# Designing a minibinder for a Rufibacter sorting domain protein

An isoleucine on a loop, beside strands that carry a tyrosine and a lysine, marks the site considered here. It belongs to the secretion system C-terminal sorting domain-containing protein of Rufibacter sp. DG15C.

Target sequence: MKHFILLVVVCLSFYQLPAQVRKTAPLPTDLKADAKTEAEPLTVSVFPNPTNGVINISLEGFEGKKTDLRIMNVIGNIVYREVVYDPSNHFVKSVDLNKLAKGLYYVKLDAEEYSEVRKVILR

The binder has 89 residues and faces the site with its second and third helices.

Starting sequence: DDFDKEIKKYKKELKKLEKRVEKIEDDENRENAEIMLEASKDFLKNFPKYAKKLAKQKGRKKLSKKEKRNLMNMYKLHKKFFVEELEEQ

Predicted structure:
Amino acid sequence: MKHFILLVVVCLSFYQLPAQVRKTAPLPTDLKADAKTEAEPLTVSVFPNPTNGVINISLEGFEGKKTDLRIMNVIGNIVYREVVYDPSNHFVKSVDLNKLAKGLYYVKLDAEEYSEVRKVILR
Amino acid sequence: DDFDKEIKKYKKELKKLEKRVEKIEDDENRENAEIMLEASKDFLKNFPKYAKKLAKQKGRKKLSKKEKRNLMNMYKLHKKFFVEELEEQ
Repeated sequence: MKHFILLVVVCLSFYQLPAQVRKTAPLPTDLKADAKTEAEPLTVSVFPNPTNGVINISLEGFEGKKTDLRIMNVIGNIVYREVVYDPSNHFVKSVDLNKLAKGLYYVKLDAEEYSEVRKVILR
Repeated sequence: DDFDKEIKKYKKELKKLEKRVEKIEDDENRENAEIMLEASKDFLKNFPKYAKKLAKQKGRKKLSKKEKRNLMNMYKLHKKFFVEELEEQ
């Protein structure tokens, strides 16, 4: 029974990693490259930018990935931090920046191998 | 030290970047770049005050070597975004 359960889990893990095989397909890529955004599993959007006070941080495809969300000023002081242990596939977080001085901020997303930074202008 | 050297280098580069901001034709894009430029100018003018404040938040009078490096990395990140913003114009 234990070995059967382990075998099923391993099969599910292989099911989640088919992308490397598809990358080896030799196709004319001009239209495929354009369509890549429709199939992209990880997308970060921060809006509105510039903002008058509230931003929305939208994470697409981060399901099952522990995600560290930080907002920092230009010297690296963290003004907001949240660790999302199990985000939904369409995770959105609204953050109110109205208490902060107007200027420039950075939104940093870290999840496993993914790391992204977006600038935000607070007017 | 190495941090002072990087600040001096950025002061020279910032003069060139300021001229590029002035040439931006789109009013909204220019205003956004001006905010980034003013953040750079404020940092260069007030760095000793910012370093002292950050060290106090860590319970010390001076930044450690690691803390100076982290501050430098944030500064380089800001510069990277500023240059990238101007190159998209």

All structures and effects on binding described here come from computation, not experiment. Each mutant is compared with the parent, the best design so far, and mutations are always in the binder.

## 1. Lys65 to Ser

Does it matter if Lys65, a helix 3 residue with no lasting target contact, becomes serine? The mutation is predicted to be harmless but brings no gain, so the parent stays. The binder shifts, and serine likewise finds no steady partner.

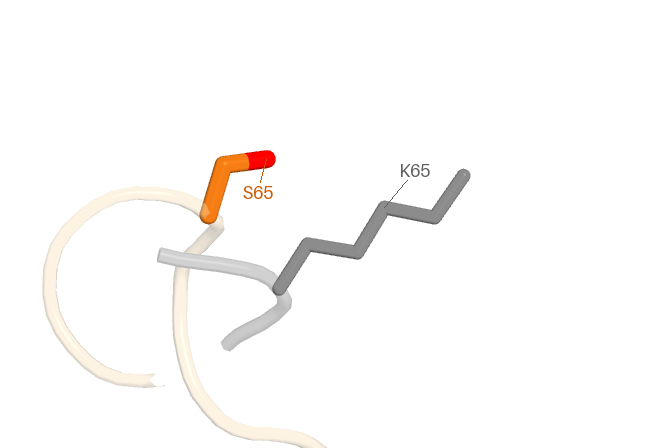
Lys65 to Ser, with the old side chain gray and the new one orange; target residues, blue in other close-ups, are too distant to appear. Throughout, dashed lines are the polar contacts of just the one model drawn; the discussion ignores those that don't recur across predictions.

## 2. Glu85 to Phe

Can phenylalanine replace Glu85, which forms a salt bridge from helix 3 to target Lys119? This is expected to hurt badly. The binder can no longer be placed reliably, probably because an uncharged ring cannot supply the salt bridge.

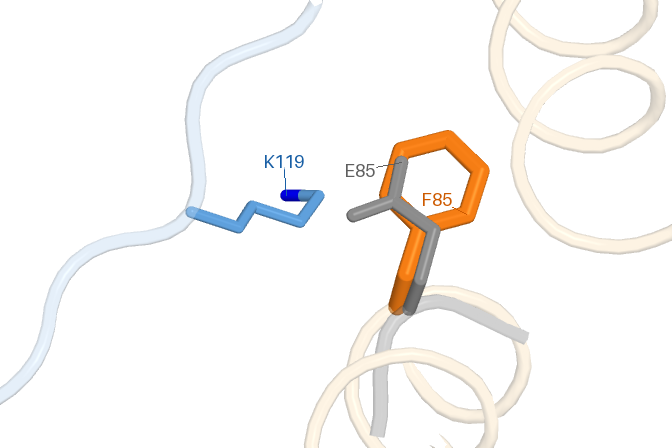
Glu85 to Phe, laid onto the parent's pose beside target Lys119.

## 3. Leu77 to Glu

Leu77 on helix 3 only grazes target Tyr106 and Val117, so can it become glutamate? The mutant is far less likely to bind, by the model. No dependable complex emerges, which suggests that a charge is costly beside these largely nonpolar side chains.

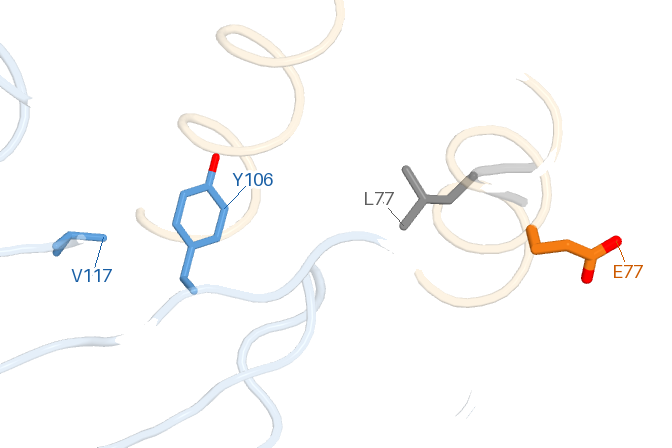
Leu77 to Glu, with target Tyr106 and Val117.

## 4. Glu85 to Pro

What if Glu85, the partner of target Lys119, becomes proline? The change is predicted to be very harmful, leaving the binder's position uncertain. Like phenylalanine, proline removes the charge, the likely common cause, and it may also disturb the helix.

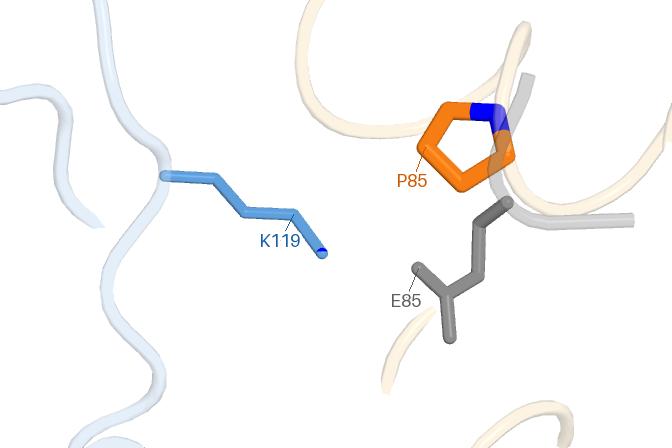
Glu85 to Pro, laid onto the parent's pose beside target Lys119.

## 5. Met74 to Lys

Can lysine stand in for Met74 on helix 3, which rests against target Met72, Ile75, Gly76 and Tyr106? By the model, this mutant is about as likely to bind, and the parent stays. Lysine keeps the Ile75 and Gly76 contacts, perhaps through its long hydrocarbon stem. The binder shifts, and its Asn32 loses a hydrogen bond to target Arg123.

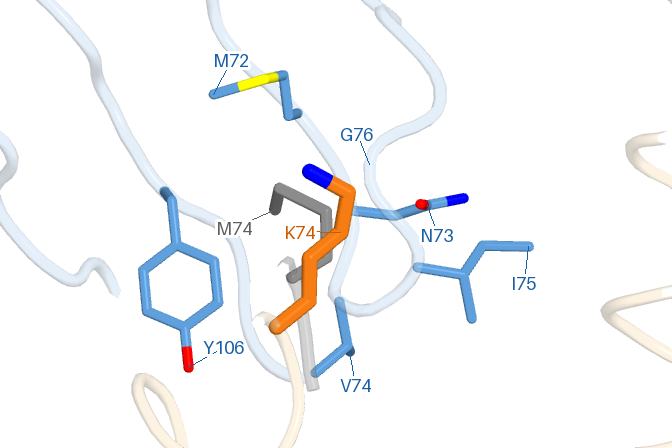
Met74 to Lys, with target Met72 through Gly76 and Tyr106.

## 6. Leu54 to Val

What comes of shortening Leu54 on helix 2, which brushes target Asn77, to valine? It is expected neither to help nor to hurt, and is not kept. Valine has no steady contact. In the shifted complex, binder Ala39 reaches target Leu104 and binder Tyr50 hydrogen-bonds to target Asn77, possibly offsetting the lost bond between binder Asn32 and target Arg123.

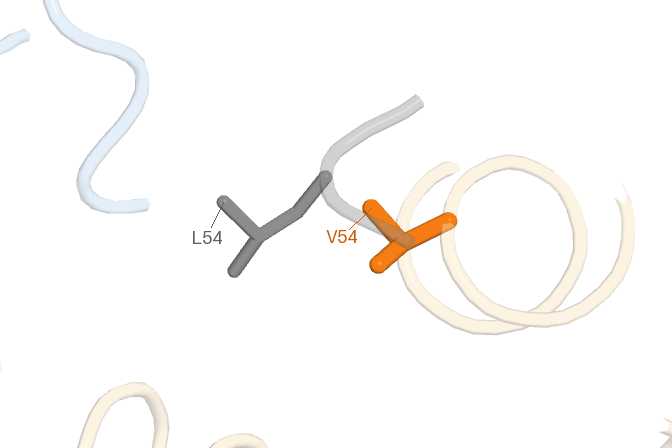
Leu54 to Val, with no target residue near enough to draw.

## 7. Asn32 to Phe and Tyr50 to Asn

On helix 2, Asn32 touches target Ile121 and hydrogen-bonds to Arg123, while Tyr50 lies against target Ile75. What if they become phenylalanine and asparagine, respectively? The pair is predicted to be very harmful, and no convincing complex forms. Losing either the polar bond or the aromatic packing could be responsible.

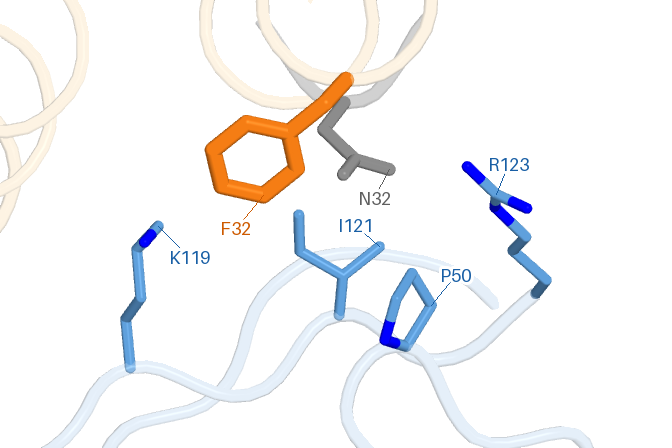
Asn32 to Phe, laid onto the parent's pose with target Pro50, Lys119, Ile121 and Arg123.

## 8. Glu31 to Pro

How does proline fare in place of Glu31, which forms a salt bridge from helix 2 to target Arg123? It is predicted to be harmless, though it is not carried forward. The binder moves and proline only skims Arg123, so this salt bridge appears dispensable.

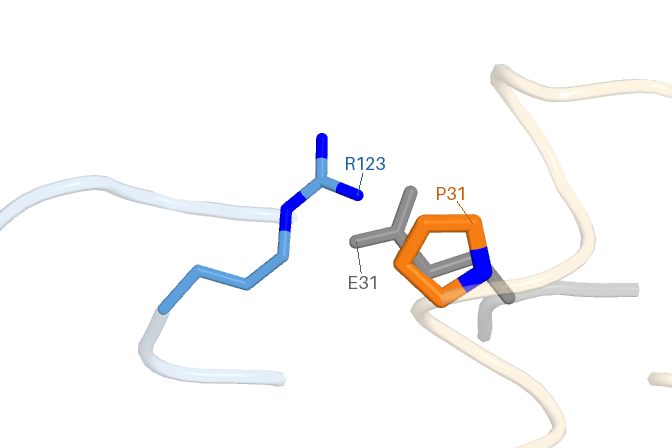
Glu31 to Pro, with target Arg123.

## 9. Lys53 to Tyr

What does tyrosine do in place of Lys53, a helix 2 residue with no stable target contact? The mutant is far more likely to bind, by the model, and becomes the parent. The binder settles differently, with Tyr53 against target Ile75. The ring probably helps shield that hydrophobic loop residue from water.

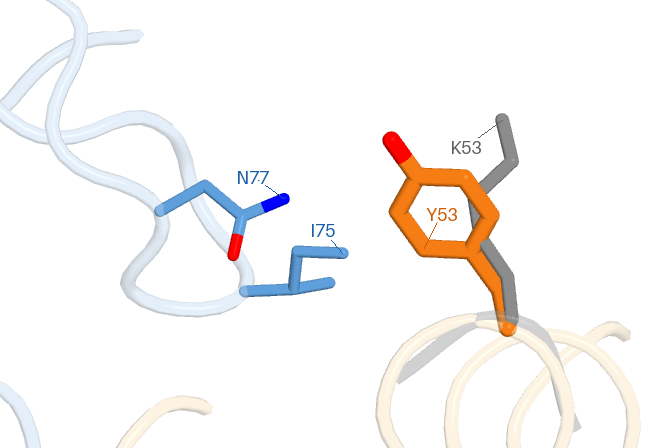
Lys53 to Tyr, with target Ile75 and Asn77.

## 10. Met36 to Ile

Can isoleucine take over from Met36 on helix 2, which lies across target Leu104 and Lys119? The swap is expected to hurt and is dropped. In the shifted complex, isoleucine touches only Leu104, so the shorter, branched side chain seems to lack the reach for both.

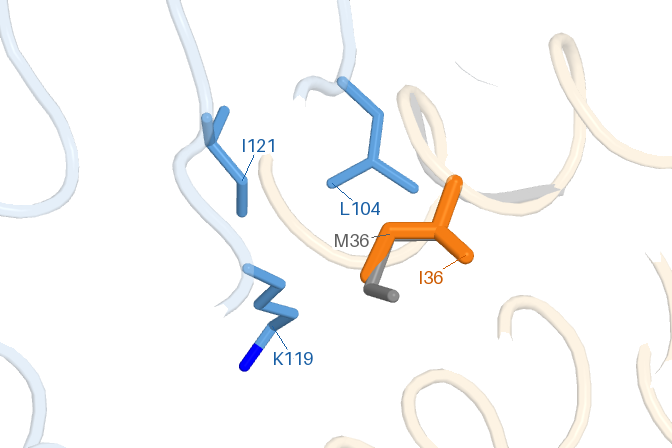
Met36 to Ile, with target Leu104, Lys119 and Ile121.

## 11. Phe43 to Tyr and Phe81 to Tyr

Phe43 on helix 2 meets target Ile75, and Phe81 on helix 3 covers target Tyr106, Val117 and Lys119. Can both become tyrosine? Together they are expected to hurt greatly, and the binder finds no reliable placement. Burying a hydroxyl without a partner may be the cost, but either position could be to blame.

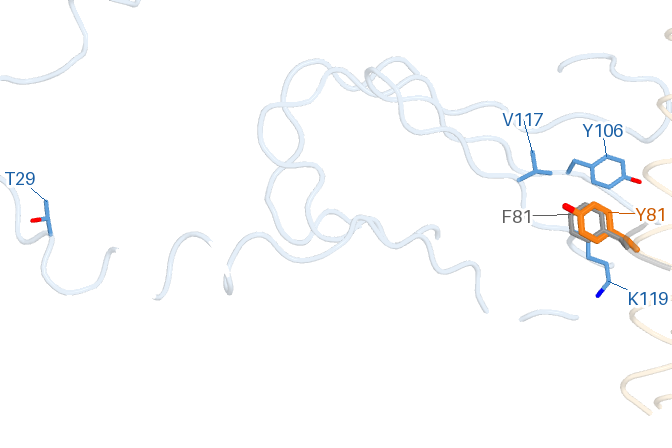
Phe81 to Tyr, with target Thr29, Tyr106, Val117 and Lys119.

## 12. His78 to Thr

His78 on helix 3 touches target Leu104 and hydrogen-bonds to Tyr106, so what happens with threonine? The mutation is predicted to be helpful and joins Tyr53 in the parent. Thr78 bonds to target Tyr106 through both side chain and backbone, and binder Ala39 now meets target Leu104. The smaller residue may let the helices sit more snugly.

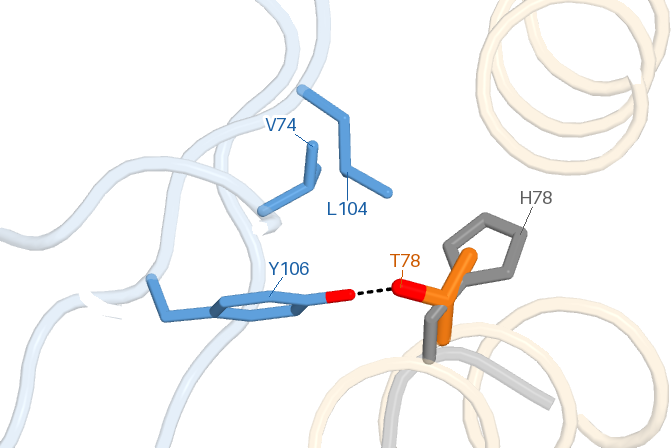
His78 to Thr, with target Val74, Leu104 and Tyr106.

## 13. Phe3 to Tyr and Lys68 to Leu

Neither Phe3 on helix 1 nor Lys68 on helix 3 holds a target contact. What follows when they become tyrosine and leucine? By the model, the mutant is more likely to bind, and both mutations pass into the parent. The binder shifts, but neither new residue steadily touches the target. Contacts do not explain the gain, and neither mutation can be credited alone.

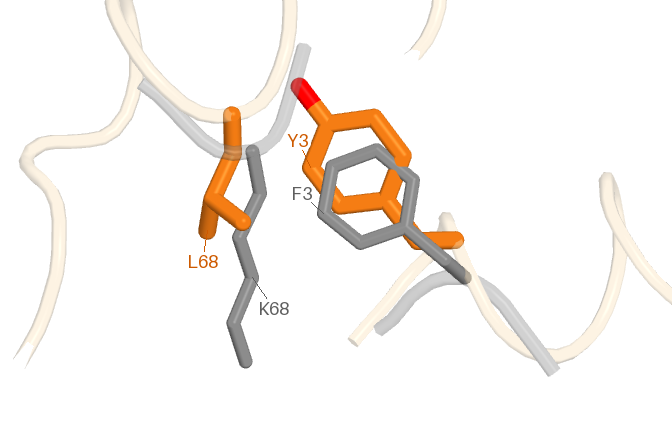
Phe3 to Tyr and Lys68 to Leu, with no target residue near enough to draw.

## 14. Glu28 to Ser

Can serine replace Glu28 on helix 2, which now holds target Arg123 by a salt bridge and a backbone hydrogen bond? The exchange is predicted to be harmless, and the parent stands. Serine keeps the backbone bond and adds one from its side chain, which may compensate for the lost charge.

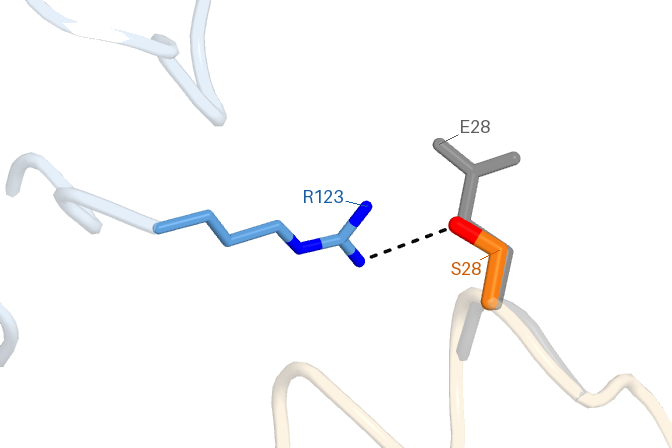
Glu28 to Ser, with target Arg123.

## 15. Leu77 to Phe

With Leu77 now resting on target Tyr106 and Val117, how does phenylalanine compare? It is expected to hurt severely. The ring keeps both contacts and adds target Tyr15, but binder Glu28 loses its salt bridge to target Arg123, and binder Phe81 leaves target Arg118. The extra bulk plausibly pushes the binder out of its better fit.

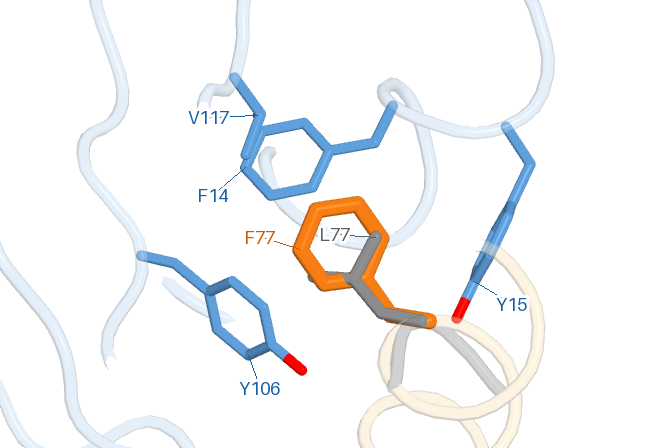
Leu77 to Phe, with target Phe14, Tyr15, Tyr106 and Val117.

## 16. Thr78 to Asn

Can asparagine serve in place of Thr78, which bonds twice to target Tyr106? This mutant is much less likely to bind, by the model. As with histidine, only the side-chain bond forms. Binder Met36 and Phe43 also lose target Leu104 and Val74, respectively, suggesting that threonine's compact shape matters as well as its polarity.

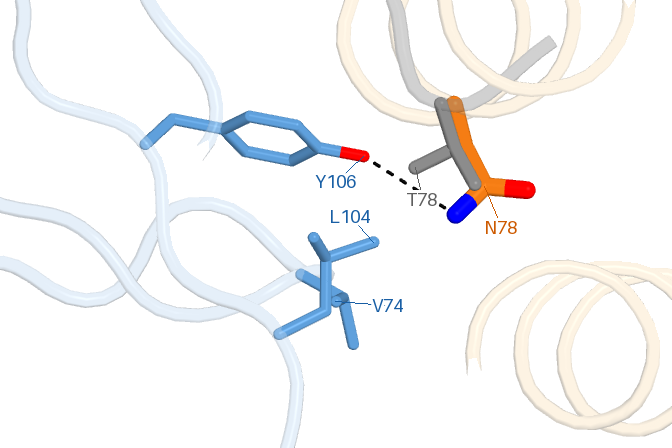
Thr78 to Asn, with target Val74, Leu104 and Tyr106.

## 17. Met74 to Gln

What if binder Met74, now against target Val74, Ile75, Gly76 and Tyr106, becomes glutamine? The mutation is predicted to be very harmful. Glutamine keeps Ile75 and Gly76 and bonds to the backbone of target Val74, but loses Tyr106, while binder Glu28 loses its salt bridge. An amide may suit this patch poorly. Yet lysine also lost Tyr106 and was tolerated in an earlier parent, so the cost may depend on the surrounding design.

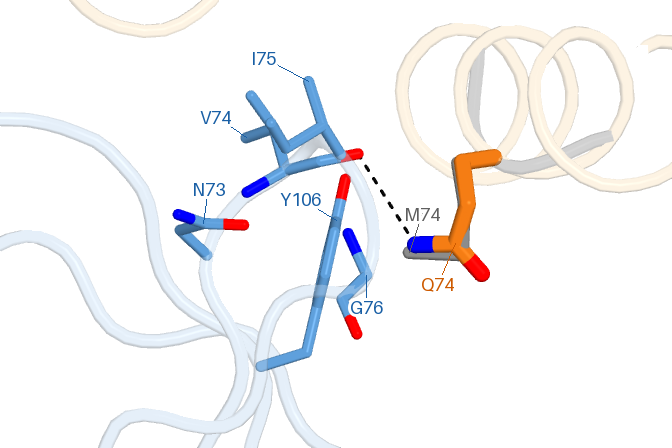
Met74 to Gln, with target Asn73 through Gly76 and Tyr106.

## 18. Glu28 to Ser and Leu86 to Ile

Glu28 pairs with target Arg123, while Leu86 on helix 3 has no regular target partner. What if they become serine and isoleucine? The combination is expected to make little difference and is not kept. Serine again bonds twice to Arg123, which binder Glu31 now touches too, probably making up for the salt bridge. Ile86 gains no steady contact.

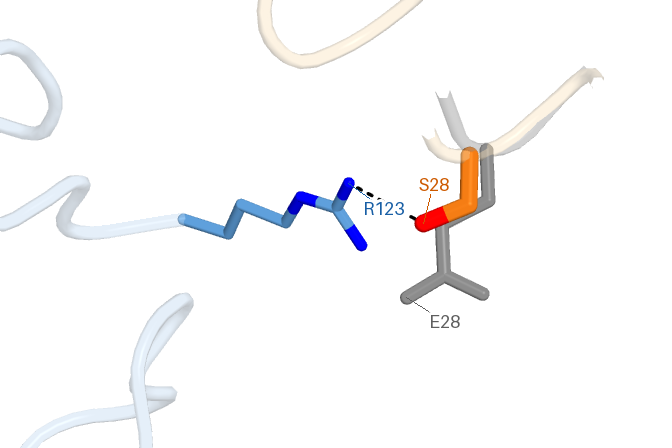
Glu28 to Ser in the double mutant, with target Arg123.

## The final design

The best design carries Phe3 to Tyr, Lys53 to Tyr, Lys68 to Leu and His78 to Thr. By the model, it is far more likely to bind than the starting design, and its interface is predicted with confidence.

Final sequence: DDYDKEIKKYKKELKKLEKRVEKIEDDENRENAEIMLEASKDFLKNFPKYAKYLAKQKGRKKLSKKELRNLMNMYKLTKKFFVEELEEQ

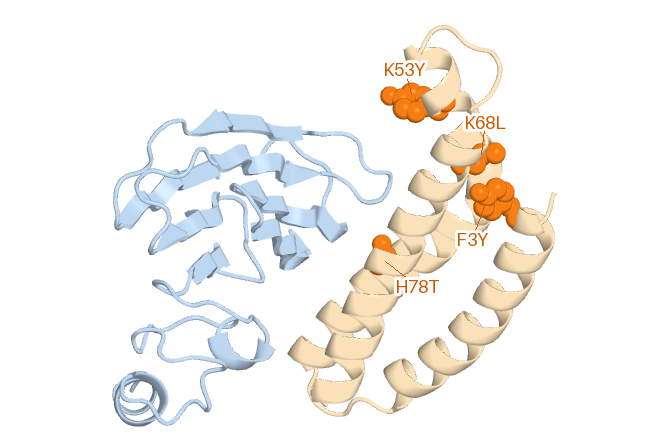
The final complex, with the target pale blue, the binder pale orange and the side chains that differ from the start as orange spheres.

## What this target wants from a binder

The predictions favor a hydrophobic cradle around target Ile75, built from binder Phe43, Tyr50, Tyr53, Leu54, Leu71 and Met74. Adding the ring at position 53 gives the largest predicted gain.

Over the target's strands, they favor nonpolar side chains of fitting size: binder Ile35 and Ala39, a long methionine at 36, leucine at 77 and phenylalanine at 81. Among these, a compact threonine at 78 hydrogen-bonds to target Tyr106.

Of the polar contacts, the predictions favor keeping binder Glu85 opposite target Lys119. Target Arg123, held by binder Glu28 and Asn32, is more forgiving and accepts serine at binder position 28.

They disfavor removing the acid at 85, placing glutamate or a ring at 77, and using isoleucine at 36, glutamine at 74 or asparagine at 78. The paired mutations at 32 and 50, and at 43 and 81, are also predicted to be harmful, though their separate effects remain unknown.